A binder approaching a surface of helices and loops has to cover exposed hydrocarbon while finding partners for the charges and backbone groups that it shields from water. The surface here belonged to a cyanophycin synthase-like N-terminal domain-containing protein from an unclassified Eggerthella, and the binder was a nanobody. All structures and binding effects described here were predicted by computation, and none was measured.

Target sequence: MCSGELPLRALRVRVRPDRVEVEIVVAAERYAQTDSKLIAECLGHVPTLGQHACRNSVGPVFAAVMRSTSTPHLLEHLVIDAQTRAAKDPNRVFTGTTQWSAGDGLIAHVAFSYEDDLVALDALNRSLSFLNGVLIDQRG

Starting nanobody: EVQLVESGGGLVQAGGSLRLSCVASGITSDDDILAWYRQPPGNERDWVATIIDEEGFVADSVKGRFTVSRDNAKNTLYLQMNSLEPEDTATYYCWDVISAIWGQGTLVTVSS

This is the structural model for those sequences.
């Protein structure tokens, strides 16, 4: 475990029948937005990251916005990818949403569908560890 | 429809240099993320480099030796490989992130 405050932390996690909902606290503004350097590193380790369907104003997939979006949004897609790789059905599609909380730009509400809640929670933990590691290395 | 064609592979001695090319067609102005991966014999495909717009990023294992660039007038992505080592022997693939299209690959063999 890193000393000091992690860039992204799960404040609350709630497993609903059809989705996991998580509040993500971003420790500082320098960790809140993606950039090309962060995305290149993530793509190198998760090459399918940009392929997920993503509702956005630019294009049909996450790749269209991923270099200029919130890091909780990137986390959502990392979790989707991790669940896709772990899924027993190779055609299973996972979906998610991310929004900043009203009135506070450093807390985001992330939600994602799941097939198996333990797999989904493991995917969340591993994705947080991965993303936090990259953020600490590049911006800490 | 996106098509990617790699070229420039071949046999080269350790310490040598080689420049790979990937000619991309069907790329739109929004499709500006291209990458190089390599697959060593008997191993999984490894990331080598990514270019986003005109800014290049390389894997730690090749930092200082490889450079990625593009020429938009020719729709061509390049990988400049210097100080080649036998461990760089692999089939090198061009990858378009948005379309999920791979090229056919070009073989690089580095002899000791």
């Amino acid at each position: 475990m890193c000393s000091g405050e992690l860039p992204l932390r799960a404040l609350r996690v709630r497993v609903r029948p059809d989705r996991v909902e998580v509040e993500i606290v971003v420790a500082a503004e320098r960790y809140a937005q993606t950039d090309s350097k962060l995305i290149a590193e993530c793509l190198g380790h998760v090459p399918t990251l940009g392929q997920h369907a993503c509702r956005n104003s630019v294009g049909p997939v996450f790749a269209a916005v991923m270099r200029s979006t919130s890091t909780p949004h990137l986390l959502e897609h990392l979790v989707i990818d991790a669940q896709t790789r772990a899924a027993k059905d190779p055609n299973r599609v996972f979906t998610g949403t991310t929004q900043w909380s009203a009135g506070d730009g450093l807390i985001a509400h992330v939600a994602f569908s799941y097939e198996d809640d333990l797999v989904a929670l493991d995917a969340l933990n591993r994705s947080l560890s991965f993303l936090n590691g990259v953020l600490i290395d590049q911006r800490g | 429809e996106v098509q990617l064609v790699e070229s420039g592979g071949g046999l080269v001695q350790a310490g040598g240099s080689l420049r790979l090319s990937c000619v991309a067609s069907g790329i739109t102005s929004d499709d500006d993320i291209l990458a190089w991966y390599r697959q060593p014999p008997g191993n999984e495909r490894d990331w080598v480099a990514t270019i986003i717009d005109e800014e290049g990023f390389v894997a730690d294992s090749v930092k200082g030796r490889f450079t990625v660039s593009r020429d938009n007038a020719k729709n061509t992505l390049y990988l400049q490989m210097n100080s080649l080592e036998p461990e760089d022997t692999a089939t090198y693939y061009c990858w378009d992130v948005i379309s999920a299209i791979w090229g056919q690959g070009t073989l690089v063999t580095v002899s000791s």

Numbering runs sequentially along each chain, without an antibody scheme. Replaced residues always belong to the binder, and the residues they touch belong to the target.

At the start, the binder's I52 and F57 in CDR2, together with framework W47, lay against the target's helix around A40. Framework Y37 hydrogen-bonded to the backbone of the target's L43, while CDR1 reached its R67 and CDR3 its L43 and Q51. This design was the first running best.

Round 1 combined I52S in CDR2 with V97Y and I98T in CDR3. I52 had packed against the target's S36, A40 and R67, V97 had rested on L43, and I98 had grazed A63. Once these replacements were in the sequence, predicted affinity was far lower. No reliable pose emerged. Trading two isoleucines for small polar residues may have removed useful hydrocarbon, and tyrosine may have crowded L43.

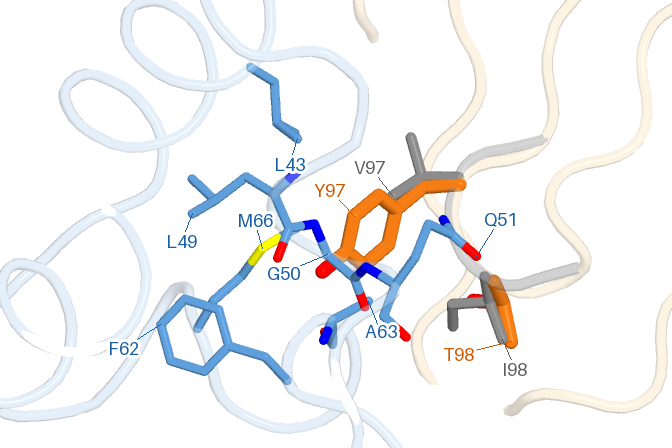
V97Y and I98T near the target's L43, Q51 and A63, overlaid on the earlier pose, with old side chains gray, new ones orange and target residues blue. Dashes in these pictures mark polar contacts in a single prediction; the text follows the consensus of the predictions, so the two can differ.

Round 2 made W95I, S99V and A100T, all in CDR3. W95 had brushed the target's P47 and Q51, S99 had no lasting partner, and A100 had packed on Q51. In this variant, modelled recognition of the target was much poorer than in the running best. The binder could not be placed with confidence. Three β-branched residues, which restrict the backbone, may have distorted the loop.

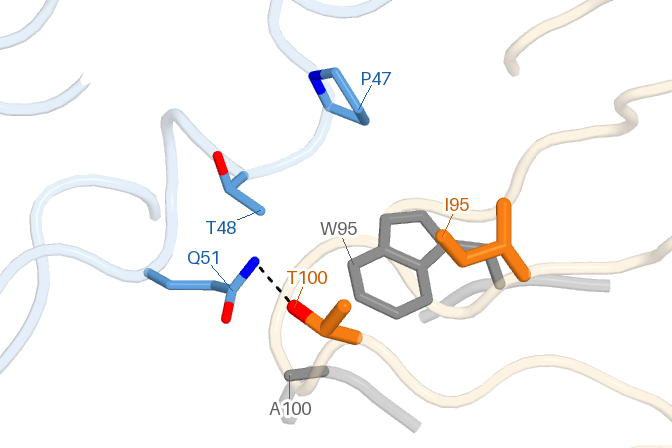
A100T and W95I beside the target's P47, T48 and Q51.

Round 3 brought D32E in CDR1 together with V97L and A100Y. D32 had formed a salt bridge with the target's R67, while V97 and A100 had met L43 and Q51. The set weakened predicted binding and left the pose uncertain. Every side chain grew, so crowding was a plausible cause.

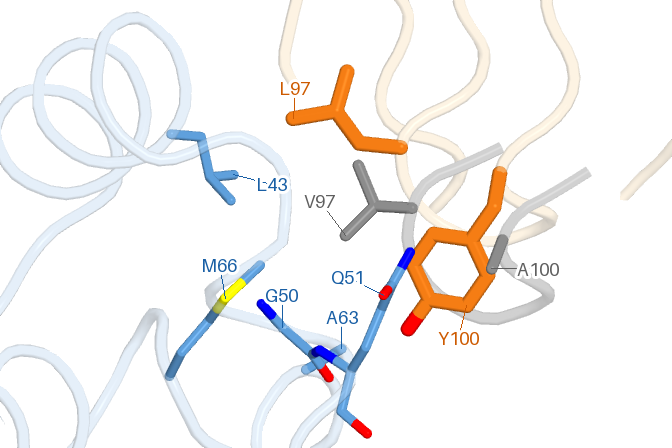
V97L and A100Y near the target's L43, G50 and Q51.

Round 4 introduced V58A in CDR2, with I98H and A100G. V58 had made no steady contact, I98 had only skimmed the target's A63, and A100 had leaned on Q51. The prediction was that this trio strengthened binding, and it became the running best. H98 now packed on A63, G100 scarcely reached Q51, and A58 still had no partner. The flat imidazole may have suited the small alanine, and glycine may have relaxed the loop, but their contributions could not be separated.

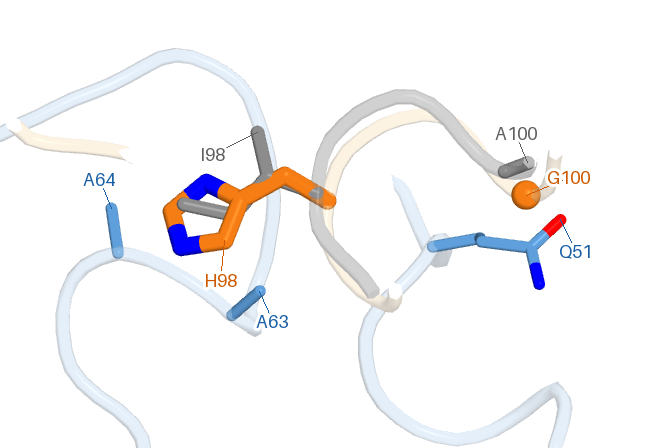
I98H and A100G beside the target's Q51, A63 and A64.

Round 5 tried I52L, F57L and S99R. In the running best, I52 had contacted the target's S36 and R67, F57 had covered S36, K37 and A40, and S99 had grazed Q51. With these in place, computed affinity fell sharply, and no dependable pose was found. Leucine retained hydrophobicity but had neither isoleucine's branching nor phenylalanine's flat face, which suggested that shape mattered on this helix.

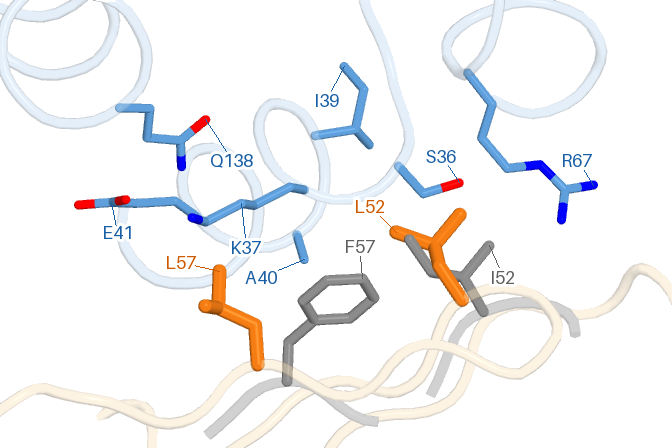
I52L and F57L at the target's S36, K37, A40 and R67.

Round 6 made D32W, I52M and F57W. D32 had paired with the target's R67, and the two CDR2 residues had shared the patch around S36. Predicted recognition was far poorer than in the running best, with no convincing placement. The aspartate's charge was gone, and a longer chain beside a wider ring may have overfilled the space against the helix.

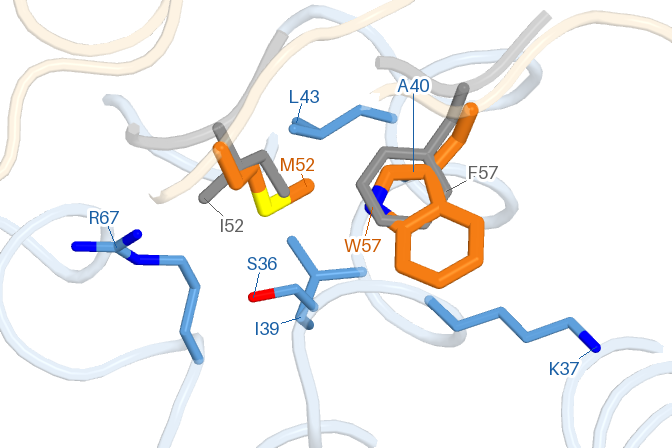
I52M and F57W near the target's S36, K37, A40 and R67.

Round 7 changed two neighbours in CDR1, through D32G and I33L. D32 had held the salt bridge to the target's R67, and I33 had packed on M66. The pair weakened modelled binding. L33 still rested on M66, whereas G32 made no steady contact. Losing the charge pair was the likeliest explanation, although glycine could also have loosened the loop.

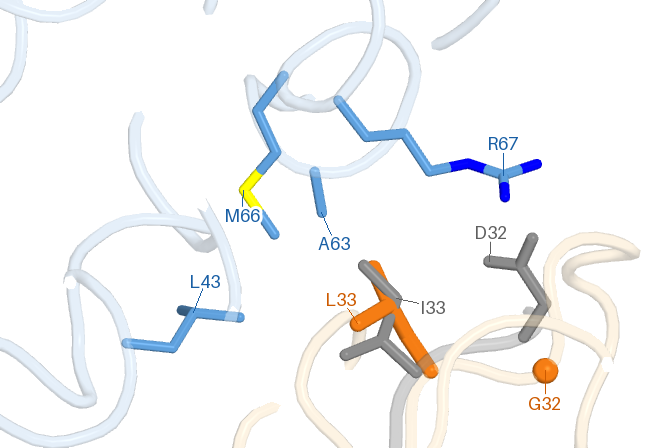
I33L and D32G near the target's L43, M66 and R67.

Round 8 altered CDR2 with I52T, D53E and F57Y. I52 had touched the target's S36 and R67, D53 had just reached R67, and F57 had lain across S36, K37 and A40. The expected effect was a large loss of binding, and the pose was unresolved. Threonine and tyrosine roughly kept the old shapes but added hydroxyls, which are costly to bury without hydrogen-bond partners.

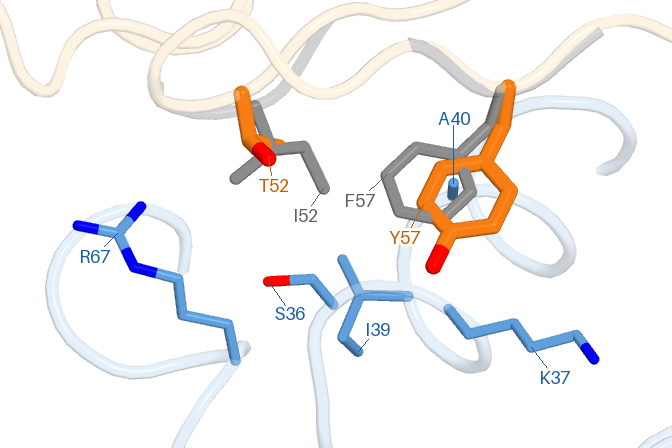
F57Y and I52T overlaid on the earlier pose, by the target's S36, K37, A40 and R67.

Round 9 paired F57I with G100D. The F57 ring had sat on the target's S36, K37 and A40, and G100 had lightly touched Q51. Once both were present, predicted affinity was much lower, and no trustworthy pose remained. Isoleucine probably covered the helix less well than a ring, while aspartate may have cost CDR3 a useful flexibility.

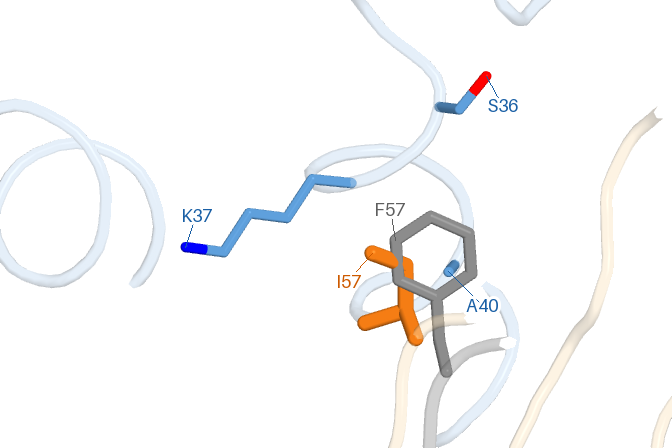
F57I against the target's S36, K37 and A40.

Round 10 combined I33W, I52H and F57D. The old residues had provided hydrophobic packing, I33 on the target's M66, I52 on S36 and R67, and F57 on S36, K37 and A40. This variant's computed recognition was poorer than that of the running best, and it adopted a different pose. W33 packed on the target's A10, V13, L124 and L128, and H52 packed on A10 and hydrogen-bonded to its backbone. D57 lay against R12 and R14, forming a salt bridge with the latter. These contacts apparently did not repay the loss of the original fit.

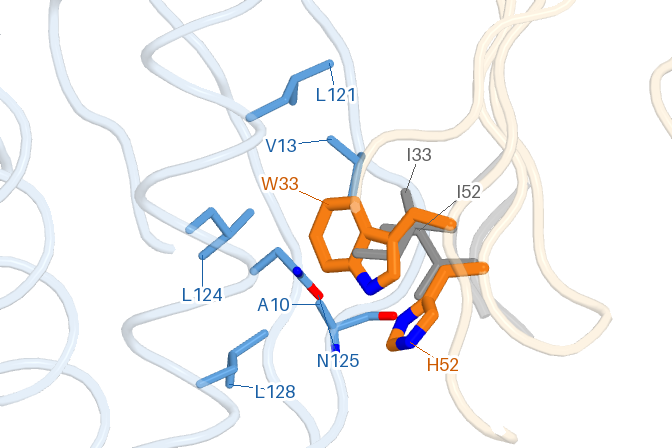
I33W and I52H near the target's A10, V13, L124 and L128, with the old binder overlaid on the new pose.

Round 11 made I33W, T50V and G100Y, one in each CDR. I33 had rested on the target's M66, while T50 and G100 had only brushed A40 and Q51. Together they greatly weakened predicted binding. No pose was reliable, perhaps because the original site had no room for two large rings.

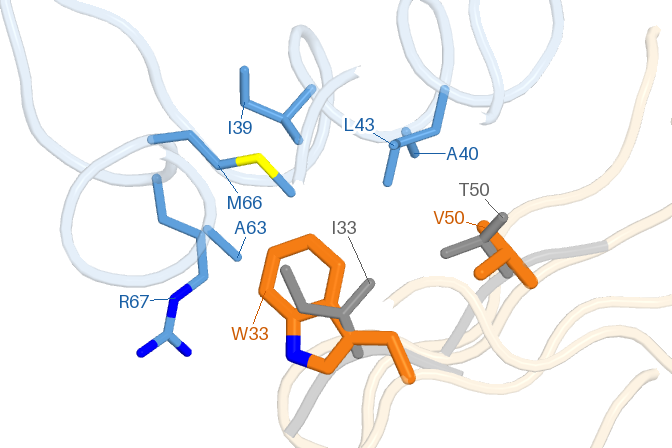
I33W and T50V near the target's A40, L43 and M66.

Round 12 introduced I33L, I52Y and S99G. I33 had met the target's M66, I52 had met S36 and R67, and S99 had skimmed Q51. The forecast was for much weaker binding, and the binder had no secure placement. L33 had preserved its contact in round 7, so suspicion fell more on the bulky Y52, without excluding G99.

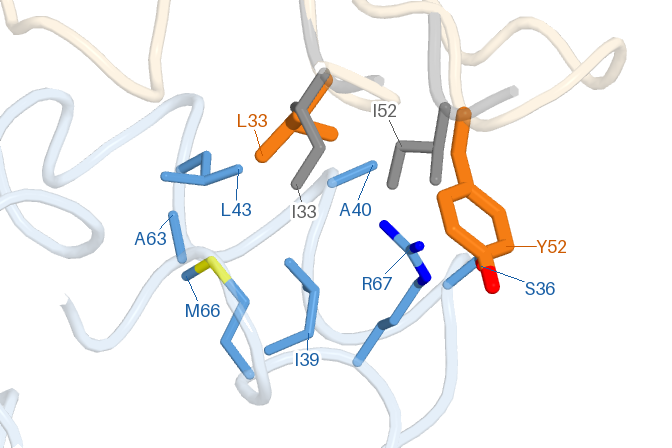
I52Y and I33L overlaid on the earlier pose, near the target's S36, A40, M66 and R67.

Round 13 made I33V and F57Y, where I33 had packed on the target's M66 and F57 on S36, K37 and A40. With these two replacements, modelled affinity was far lower and the pose was in doubt. Valine may have fallen short of M66, or the tyrosine hydroxyl may have been poorly accommodated, as was also possible in round 8.

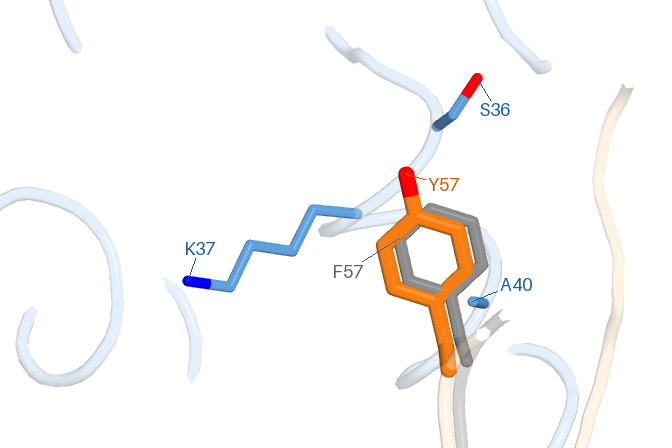
F57Y beside the target's S36, K37 and A40.

Round 14 paired T28S in CDR1 with S99R. T28 had no steady partner, and S99 had made glancing contact with the target's Q51. In this variant, predicted recognition improved, and it became the running best. S28 remained free and R99 still only grazed Q51, although the binder's I52 gained packing on the target's I39. The contacts at the replaced positions did not explain the gain. They did leave S99R an unlikely sole cause of the loss in round 5.

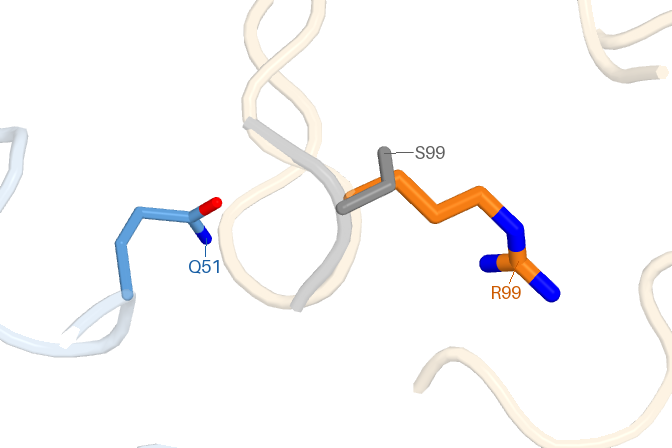
S99R next to the target's Q51.

Round 15 tried D32E, I52E and G100T. By then D32 had no steady contact, I52 packed on the target's S36, I39, A40 and R67, and G100 brushed Q51. These replacements severely weakened computed binding and yielded no credible pose. Even with R67 nearby, a carboxylate at position 52 probably suited the hydrocarbon of I39 and A40 poorly.

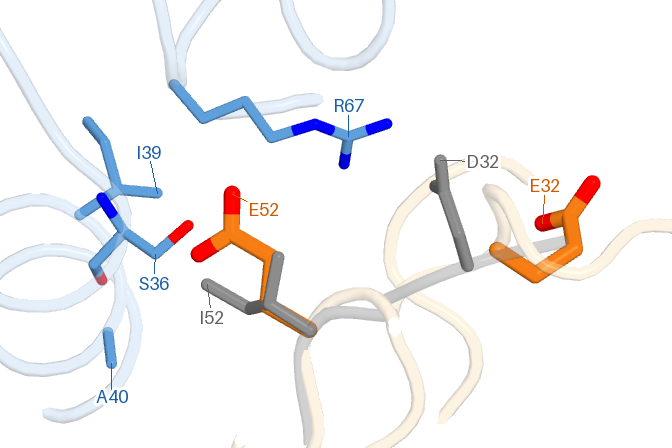
I52E and D32E overlaid on the earlier pose, near the target's S36, I39, A40 and R67.

Round 16 combined D30R and D31G in CDR1 with I52V. Neither aspartate had a lasting partner, while I52 had touched the target's S36, I39, A40 and R67. The prediction was for stronger binding, and the variant became the running best. G31 made a backbone hydrogen bond to R67, V52 kept S36, I39 and R67, and R30 had no steady contact. The binder's Y37 also gained a hydrogen bond to the backbone of the target's G44. Glycine may have let CDR1 turn toward R67, while valine preserved a nonpolar, β-branched shape, though neither was tested alone.

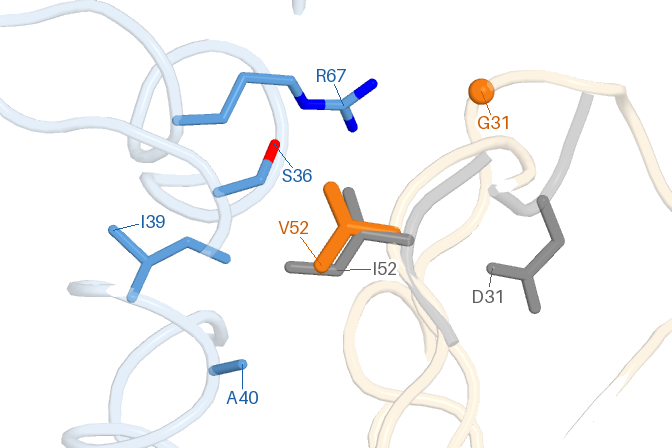
I52V and D31G by the target's S36, I39, A40 and R67.

The round 16 design was the best overall, with a confidently modelled interface and far better predicted binding than the start. It carried V58A, I98H and A100G from round 4, T28S and S99R from round 14, and D30R, D31G and I52V from round 16.

Final nanobody: EVQLVESGGGLVQAGGSLRLSCVASGISSRGDILAWYRQPPGNERDWVATIVDEEGFAADSVKGRFTVSRDNAKNTLYLQMNSLEPEDTATYYCWDVHRGIWGQGTLVTVSS

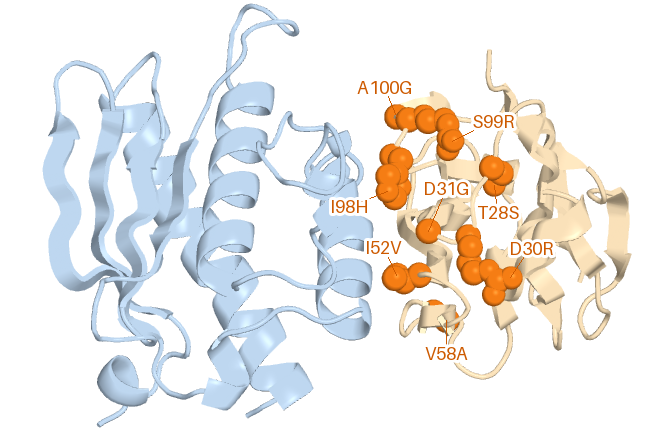
The final complex, with the target pale blue, the binder pale orange and side chains that differ from the start as orange spheres.

Because replacements always came in groups, the preferences below were inferences. Along the target's helix from S36 to G44, the predictions favored close, mostly nonpolar packing. The binder supplied isoleucine or valine at 52, phenylalanine at 57, T50 on the target's A40, and W47 on its A40, E41 and G44. The binder's I33 and V97 covered the target's L43, with I33 also reaching M66 and H98 resting on A63.

The favored design also satisfied polar groups. The binder's Y37, which like W47 was never varied, hydrogen-bonded to the backbone of the target's L43 and G44, and its W95 bonded to the backbone of P47 while packing on P47 and Q51. The target's R67 took a backbone hydrogen bond from G31 and a salt bridge from D53, so the original pairing with D32 was not the only way to engage it.

The predictions disfavored every variant with a polar, aromatic or differently shaped long side chain at binder position 52, any replacement of F57 or I33, or anything larger than alanine at 100. They favored keeping the compact hydrophobic contacts and aromatic faces, with glycine at 31 and 100 and polar partners for the target's exposed backbone and R67.